Our starting design is a nanobody directed at a hydrogenase maturation protease from Planctomycetaceae.

Here is the nanobody: DVQLQESGGGLVQAGGSLRLSCAASGSVDRFFKMGWWRQAPGKEREFVARIYGGRITNLADSVKGRFTISIDSAENTLALQMNRLKPEDTAVYYCFARDPGDYWGQGTQVTVSS

And here is its target: MSEIRKQSRQPTMLIAGLGSSHGDDQFGWEVIDRLQGCDVRLKKITHSQALLNHLDTITHLIICDANSETSHEPGEIACYTWPQLPELQRIPASSHASSLTGTLELATETFPDLMKIHIWTVTGKNWEPLSSMSPQVLSAAKDVAELLQRNEIEPHTRGLQNPQFNRVGEFDA

This is the structural model for those sequences.
């Protein structure tokens, strides 16, 4: 494939960690901490609706979130492509938590630049207020950060750093 | 649909080694998550090892240092190298893959004698 120029819209990635300070619900925030210094936009959020404040011009959204999936082992990682996620569930850290599914439905209606949404989850087992992450979930956060760098961030960054040879303004026949 | 076929099971003396393989219909590289579970008679199926993105591995505590999980892209298989086997490792070993549904193999018997 040899398209020598791209559309005027640039791909823009946001990685959001959804979580709280309670036990394994810290997973998403820990992933974000481990990604500091990468050349992508990073946000920690406490409830899914906060995503709507950060999606302007975003084309690629990645969400990291802990859940209590009963068919998975604690610390088990999963990655989903929206909308192939009929049963996303999260143990809320507070009464203000809202459904990620509902928020993503609204986001796709509101922000037409969104082209790809991935959701990375870990199965948690500890939700005690203000407690530490379980060892399995902490290990998973390290693994997810590495997988995101290799599978999402590095390919995205290469696309931004290696533009077509004939850039904007050279549309010769 | 995806079909998984295990091979490499058998009878082995304690302290010995076995290598299990799992062939998939289609490319093993398509699966974000693959792994091995085992089930001993009268017990529930338990996690043994898993591999994410063909690279990041996670092993159950009971097998760390003895078992290694890997993807062989040239042979299009998931492998489990089992060293220093113990009678407690005796079980049916099942291959597992996810994309996006769960797929299980039929299982292969591993028997470790004293």
């Amino acid at each position: 494939m040899s398209e020598i120029r791209k559309q005027s819209r640039q791909p823009t990635m946001l990685i959001a960690g959804l979580g709280s300070s309670h036990g394994d619900d810290q997973f998403g925030w820990e992933v974000i901490d481990r990604l500091q210094g990468c050349d992508v936009r990073l946000k920690k959020i406490t409830h899914s609706q906060a995503l709507l404040n950060h999606l302007d011009t975003i084309t690629h959204l990645i969400i990291c979130d802990a859940n209590s999936e009963t068919s998975h082992e604690p610390g088990e990682i999963a990655c989903y492509t929206w909308p192939q996620l009929p049963e996303l569930q999260r143990i809320p850290a507070s009464s203000h938590a809202s459904s990620l599914t509902g928020t993503l439905e609204l986001a796709t209606e509101t922000f037409p630049d969104l082209m790809k949404i991935h959701i990375w989850t870990v199965t948690g087992k500890n939700w005690e207020p203000l407690s530490s992450m379980s060892p399995q979930v902490l290990s998973a956060a390290k693994d997810v950060a590495e997988l995101l760098q290799r599978n999402e961030i590095e390919p995205h960054t290469r696309g931004l750093q290696n533009p077509q040879f004939n850039r904007v303004g050279e549309f010769d026949a | 649909d995806v079909q998984l076929q295990e091979s490499g099971g058998g009878l082995v003396q304690a302290g010995g080694s076995l290598r299990l393989s799992c062939a998939a219909s289609g490319s093993v590289d398509r699966f974000f998550k693959m792994g091995w579970w085992r089930q001993a008679p009268g017990k529930e199926r338990e996690f043994v090892a898993r591999i994410y993105g063909g690279r990041i591995t996670n092993l159950a505590d009971s097998v760390k240092g003895r078992f290694t999980i890997s993807i062989d892209s040239a042979e299009n298989t998931l492998a489990l190298q089992m060293n220093r086997l113990k009678p407690e490792d005796t079980a049916v070993y099942y291959c597992f893959a996810r994309d996006p549904g769960d797929y299980w193999g039929q299982g292969t018997q591993v028997t470790v004698s004293s």

We number each chain sequentially, without an antibody numbering scheme. All the structures and binding effects are computed, and it would take experiments to confirm them.

The nanobody sits across a strand and a helix of the target. From CDR1, Phe32 rests on a hydrophobic patch formed by target Ile77, Ala78, Cys79, Trp120 and Leu147. Binder Lys33 and Arg50 form salt bridges with target Glu76, while binder Lys33 and Tyr52 hydrogen-bond to the backbone of target Ile77. In CDR2, Arg55 and Ile56 lie against the helix, and from CDR3, Arg98 reaches target His72. This design is our first reference, and any mutant that beats the reference replaces it.

## Mutant 1: R50E/Y52R

We begin in CDR2 with R50E/Y52R. Binder Arg50 pairs with target Glu76, and binder Tyr52, besides its backbone hydrogen bond, leans on target Ile77 and Leu147.

The binder bearing these edits is predicted to stick less well than the reference, so we drop them. No reliable pose emerges. Glutamate probably repels target Glu76, and arginine may suit the hydrophobic surface poorly, but we cannot separate the two effects.

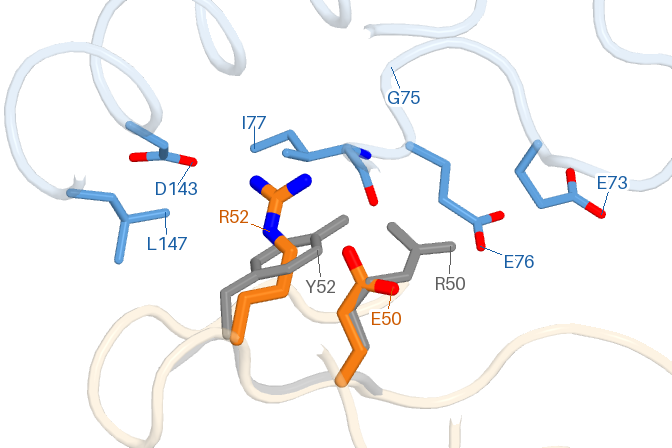
R50E/Y52R is overlaid on the earlier pose near target Glu76, Ile77 and Leu147, with old side chains gray, new ones orange and target residues blue. In every panel, a dashed line is a polar contact in that particular model; the text goes by what most predictions agree on, which may be fewer bonds.

## Mutant 2: R98Q

R98Q removes a positive charge from CDR3, where the arginine hydrogen-bonds to target His72.

The prediction marks this variant as affinity-enhancing, and it becomes the reference. Gln98 only grazes target Ala78, the pose shifts, and binder Lys33 stops packing against target Glu76. These contacts do not explain the gain, though a shorter, neutral side chain may let the nanobody settle more comfortably.

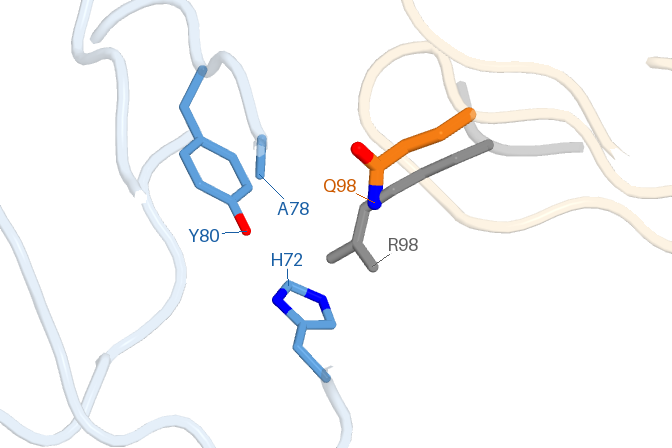
R98Q is shown with target His72, Ala78 and Tyr80.

## Mutant 3: F32M/P100Q

Now take F32M/P100Q. Binder Phe32 covers the hydrophobic patch, and binder Pro100 rests against target Gln84.

Assessed computationally, this binder outperforms the reference, and we keep both edits. Met32 holds most of the patch, trading target Leu147 for Phe171, while Gln100 still meets target Gln84. Flexible methionine may adapt to the patch, or losing proline may relax CDR3; either could account for the gain.

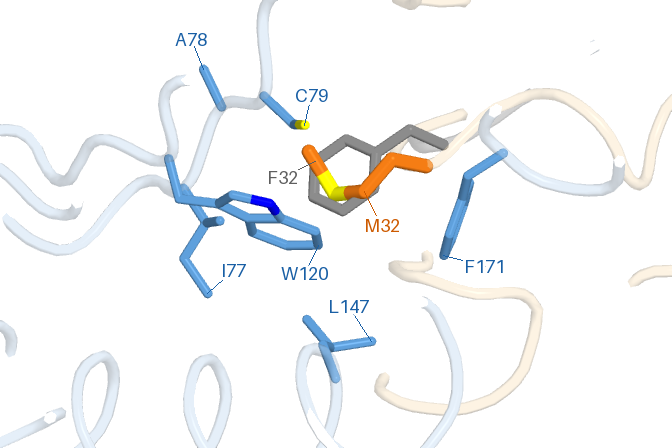
F32M is shown among target Ile77, Cys79, Trp120, Leu147 and Phe171.

## Mutant 4: R55K/I56L/G101L

In R55K/I56L/G101L, two edits face the helix. Binder Arg55 forms a salt bridge with target Glu146 but also lies against the like-charged target Arg150. Binder Ile56 touches target Asp143, Glu146 and Leu147, and binder Gly101 has no steady partner.

This variant is expected to lose affinity, so the reference stands. Lys55 gives up the salt bridge yet stays beside target Arg150, which plausibly leaves the repulsion uncompensated. Leu56 keeps the same neighbours and Leu101 finds none. A new contact between binder Gln100 and target Tyr80 is evidently not enough.

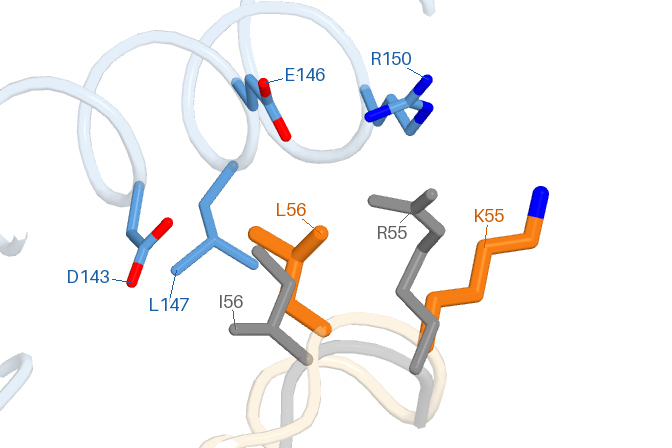
R55K and I56L are shown with target Asp143, Glu146, Leu147 and Arg150.

## Mutant 5: R30A/G53L/R55Q

Consider R30A/G53L/R55Q. Binder Arg30 brushes the target's C-terminal tail, and binder Gly53 just reaches target Leu147, Asn151 and Phe171. Binder Arg55 still sits by target Glu146 and Arg150.

The binder bearing these edits is predicted to stick better, and it is our new reference. Leu53 packs against target Leu147 and Asn151, Gln55 hydrogen-bonds to that same asparagine, and Ala30 makes no lasting contact. The pose shifts, and binder Gln100 loses its packing on target Gln84. Filling the space beside the helix and removing a charge repulsion probably both help, though neither is tested alone.

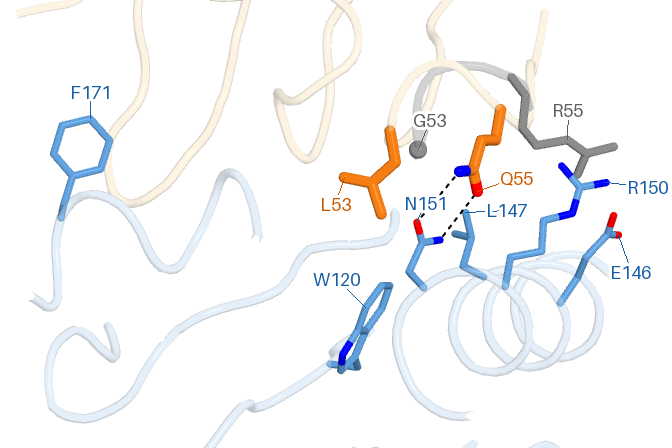
G53L and R55Q are shown with target Glu146, Leu147, Arg150 and Asn151.

## Mutant 6: D99Y/Q100Y

D99Y/Q100Y puts two aromatic rings into CDR3. Binder Asp99 skims target Cys79, while binder Gln100 lightly touches target Cys79, Tyr80, Thr81 and Gln84.

This variant is computed to be affinity-lowering, and we leave it behind. Tyr99 has no steady partner, and Tyr100 packs against the target's terminal Ala173 and hydrogen-bonds to its backbone. Binder Arg50 also gains a salt bridge with target Glu73. The loss is hard to read from these contacts, although a chain end may be too mobile to offer much grip.

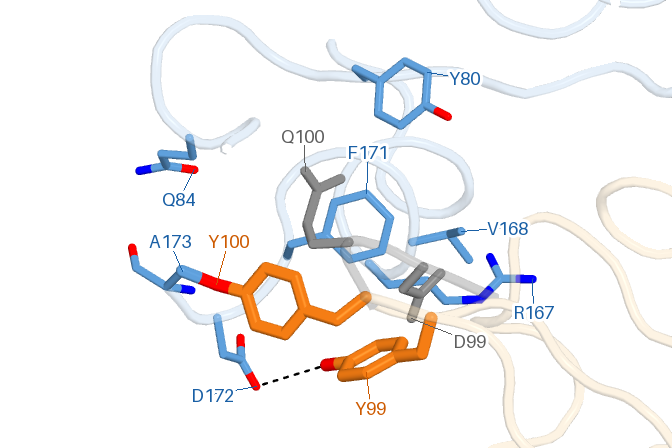
D99Y/Q100Y is shown with target Tyr80, Gln84, Phe171 and Ala173.

## Mutant 7: F31D

F31D swaps a ring for an acid in CDR1, at a position with no steady target contact.

On assessment, the modelled binder underperforms the reference by a wide margin, and the edit is dropped. There is no dependable pose to inspect. Perhaps Phe31 supports the loop that presents binder residues 32 and 33, or perhaps the added charge is unwelcome. Either way, a residue can matter without gripping the target.

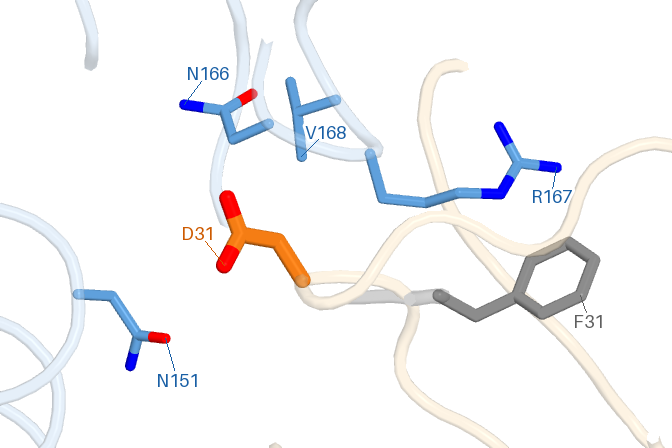
F31D is overlaid on the earlier pose, with target Asn151, Asn166, Arg167 and Val168.

## Mutant 8: S27V/R50I

Next is S27V/R50I. Binder Ser27 makes no consistent contact, while binder Arg50 lies against target Glu76 and pairs with its charge.

The variant is expected to lose a great deal of affinity, so we keep neither edit. It cannot be placed with confidence. Isoleucine cannot form a salt bridge, which makes position 50 the likelier cause, although Val27 may contribute.

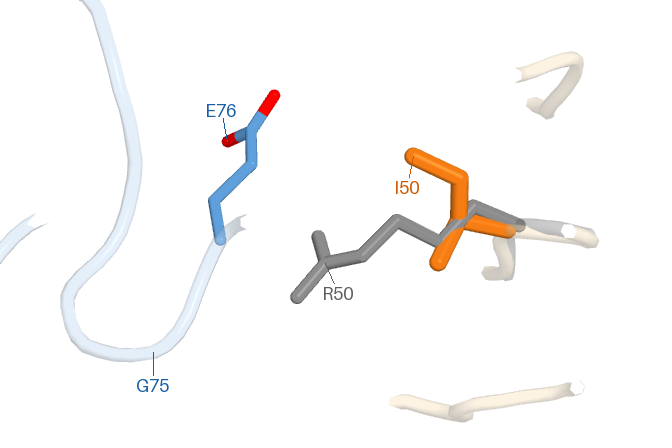
R50I is overlaid on the earlier pose beside target Gly75 and Glu76.

## Mutant 9: R50T/Y52W

R50T/Y52W puts a small polar residue opposite target Glu76 and enlarges the ring that contacts target Ile77 and Leu147.

The binder bearing this pair is predicted to stick far less well, and the reference stays. Its pose is uncertain. Threonine is uncharged and probably too short to reach the glutamate, and tryptophan may crowd the strand where tyrosine makes its hydrogen bond.

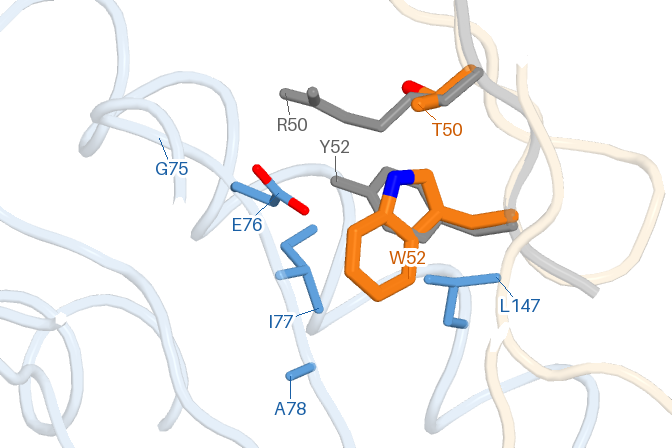
R50T/Y52W is overlaid on the earlier pose, with target Glu76, Ile77 and Leu147.

## Mutant 10: L53W/Q55L

With L53W/Q55L we return to the helix. Binder Leu53 touches target Leu147 and Asn151, and binder Gln55 hydrogen-bonds to the latter.

The prediction classes this variant as strongly affinity-lowering, and we set it aside. Trp53 keeps both neighbours and extends to target Cys79 and Trp120, while binder Met32 loses its hold on that tryptophan. Leu55 rests on target Arg150, without the hydrogen bond. The large ring seems to compete with Met32 for the patch, and the missing polar contact may add to the cost.

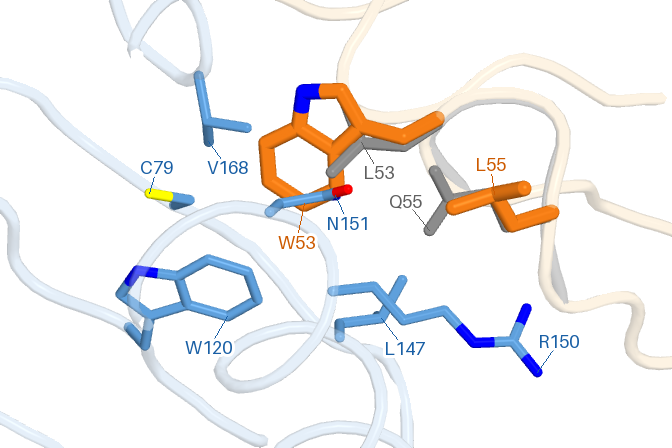
L53W/Q55L is shown with target Cys79, Trp120, Leu147, Arg150 and Asn151.

## Mutant 11: M32F/D99W

M32F/D99W restores the original phenylalanine and adds a ring to CDR3. In the reference, binder Met32 packs against target Cys79 and Trp120, and binder Asp99 only brushes that cysteine.

Assessed in the model, this binder outperforms the reference, and both edits go forward. Phe32 covers target Ile77, Ala78, Cys79 and Trp120, while Trp99 still only brushes target Cys79. Binder Gln98 gains a hydrogen bond to the backbone of that cysteine, and binder Gln100 returns to target Gln84.

Phenylalanine may fill the patch better in this pose, or tryptophan may reposition CDR3. Notice that both directions of the Phe–Met swap accompany predicted gains, each with another edit, so we cannot rank the two residues.

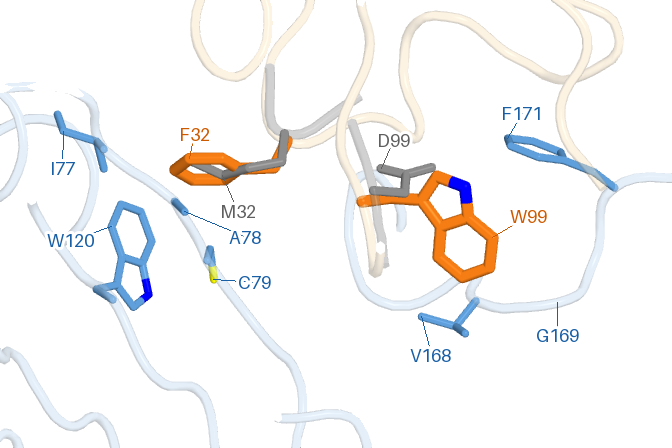
M32F/D99W is shown with target Ile77, Ala78, Cys79 and Trp120.

## Mutant 12: F32I/R50H/Q100N

F32I/R50H/Q100N touches all three CDRs. Binder Phe32 occupies the patch, binder Arg50 now forms a salt bridge with target Glu73 while lying against Glu76, and binder Gln100 meets target Gln84.

This variant is expected to lose affinity heavily, and the reference is unchanged. No trustworthy pose is found. Histidine, shorter and mostly neutral, probably cannot replace arginine by those acids, in keeping with the other edits at position 50. Branched Ile32 and shorter Asn100 could also cost packing.

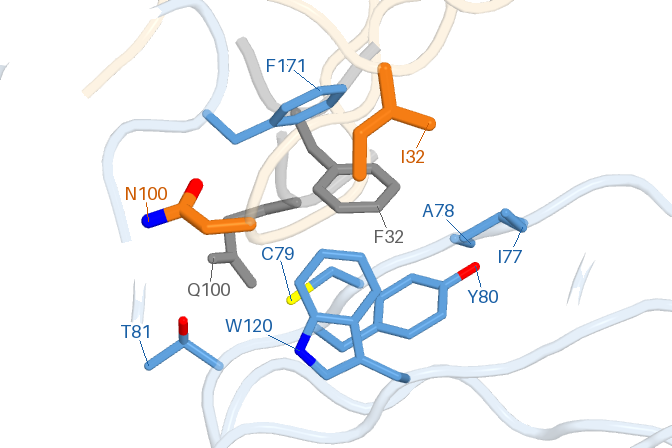
F32I and Q100N are shown with target Ile77, Cys79, Tyr80 and Trp120.

## Mutant 13: D29N/L53V/Q55L

Now consider D29N/L53V/Q55L. Binder Asp29 grazes target Gln164, while binder Leu53 and Gln55 hold target Asn151 by packing and a hydrogen bond respectively.

The binder bearing these edits is predicted to stick less well, so none is kept. Asn29 behaves much as before, Val53 touches target Leu147, Asn151 and Gln164, and Leu55 lies on target Leu147. Both mutants containing Q55L lose the hydrogen bond and fall behind, which suggests that extra packing does not replace it, though other edits are present each time.

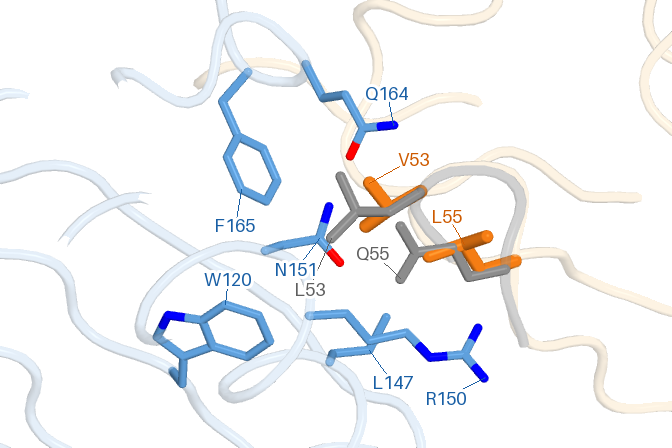
L53V and Q55L are shown with target Leu147, Arg150, Asn151 and Gln164.

## Mutant 14: Y52S/Q100F

Y52S/Q100F removes one ring and adds another. Binder Tyr52 hydrogen-bonds to the backbone of target Ile77 and packs against Ile77 and Leu147; binder Gln100 touches target Gln84.

The variant is computed to be sharply affinity-lowering, and we discard it. Without a credible pose, we can only infer that serine is too small to provide tyrosine's reach and packing. Phe100 may share the blame.

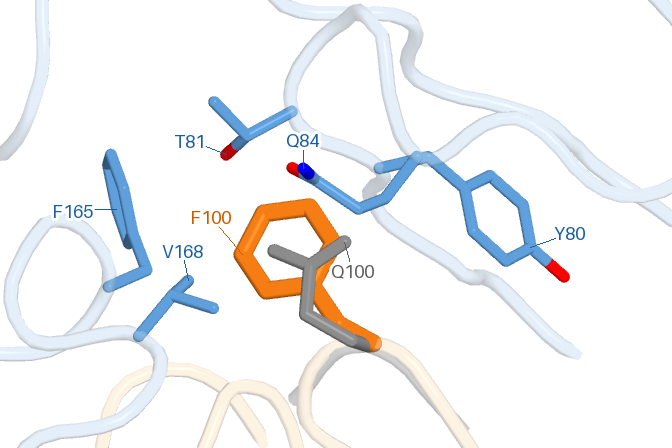
Q100F is overlaid on the earlier pose, with target Tyr80, Thr81 and Gln84.

## Mutant 15: F32W/I56L

F32W/I56L changes two hydrophobic residues. Binder Phe32 covers target Ile77, Ala78, Cys79 and Trp120, and binder Ile56 lies along target Asp143, Glu146 and Leu147.

On assessment, the modelled binder underperforms the reference, which stays. Trp32 keeps target Cys79 but exchanges the rest of the patch for target His118 and Phe165, and Leu56 loses target Glu146. Tryptophan may be too large for this spot, and leucine may follow the helix less closely.

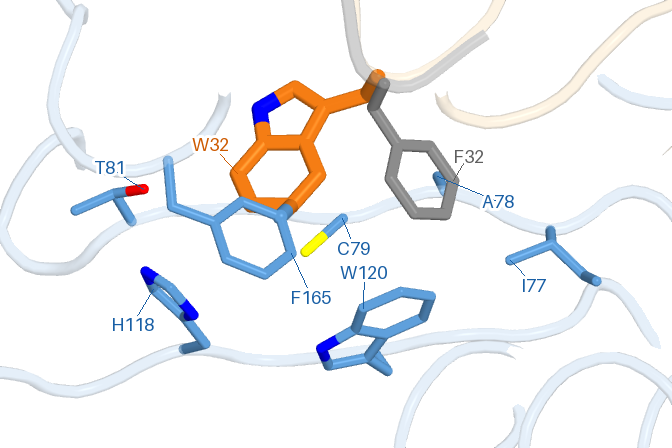
F32W is shown with target Ile77, Cys79, His118, Trp120 and Phe165.

## What the target asks of a binder

The best design overall is mutant 11, with a confidently modelled interface and predicted binding far better than at the start. Its net edits are R30A/G53L/R55Q/R98Q/D99W/P100Q.

Here is its sequence: DVQLQESGGGLVQAGGSLRLSCAASGSVDAFFKMGWWRQAPGKEREFVARIYLGQITNLADSVKGRFTISIDSAENTLALQMNRLKPEDTAVYYCFAQWQGDYWGQGTQVTVSS

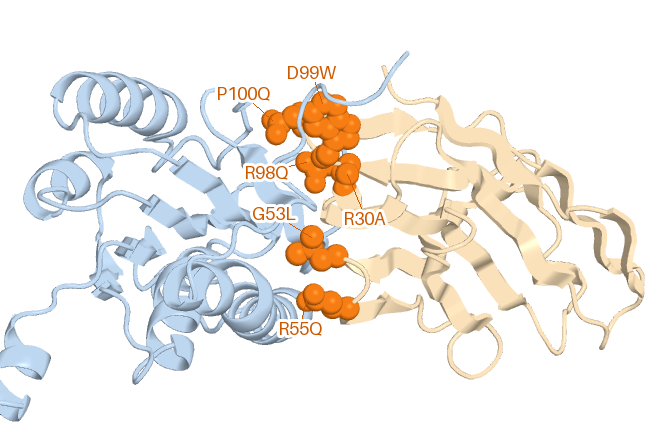
The whole final complex is shown with the target pale blue, the binder pale orange and the side chains that differ from the start as orange spheres.

Along the target's strand, the predictions favor a hydrophobic side chain the size of phenylalanine or methionine at binder position 32. They favor positive charges at binder 33 and 50, facing target Glu76 and Glu73, and hydrogen bonds to the strand's backbone from binder Lys33, Tyr52 and Gln98. R98Q is the only gain traced to a single edit.

Along the helix, they favor aliphatic packing from binder Leu53 and Ile56, with neutral Gln55 hydrogen-bonding to target Asn151. At the rim, binder Phe47, Gln100 and Asp102 meet target Glu73, Gln84 and His72 respectively.

The predictions argue against aspartate in place of binder Phe31. More tentatively, because these edits come in combinations, they argue against replacing binder Arg50 or Tyr52, against tryptophan at 32 or 53, against a positive charge or leucine at 55, and against an aromatic ring at 100.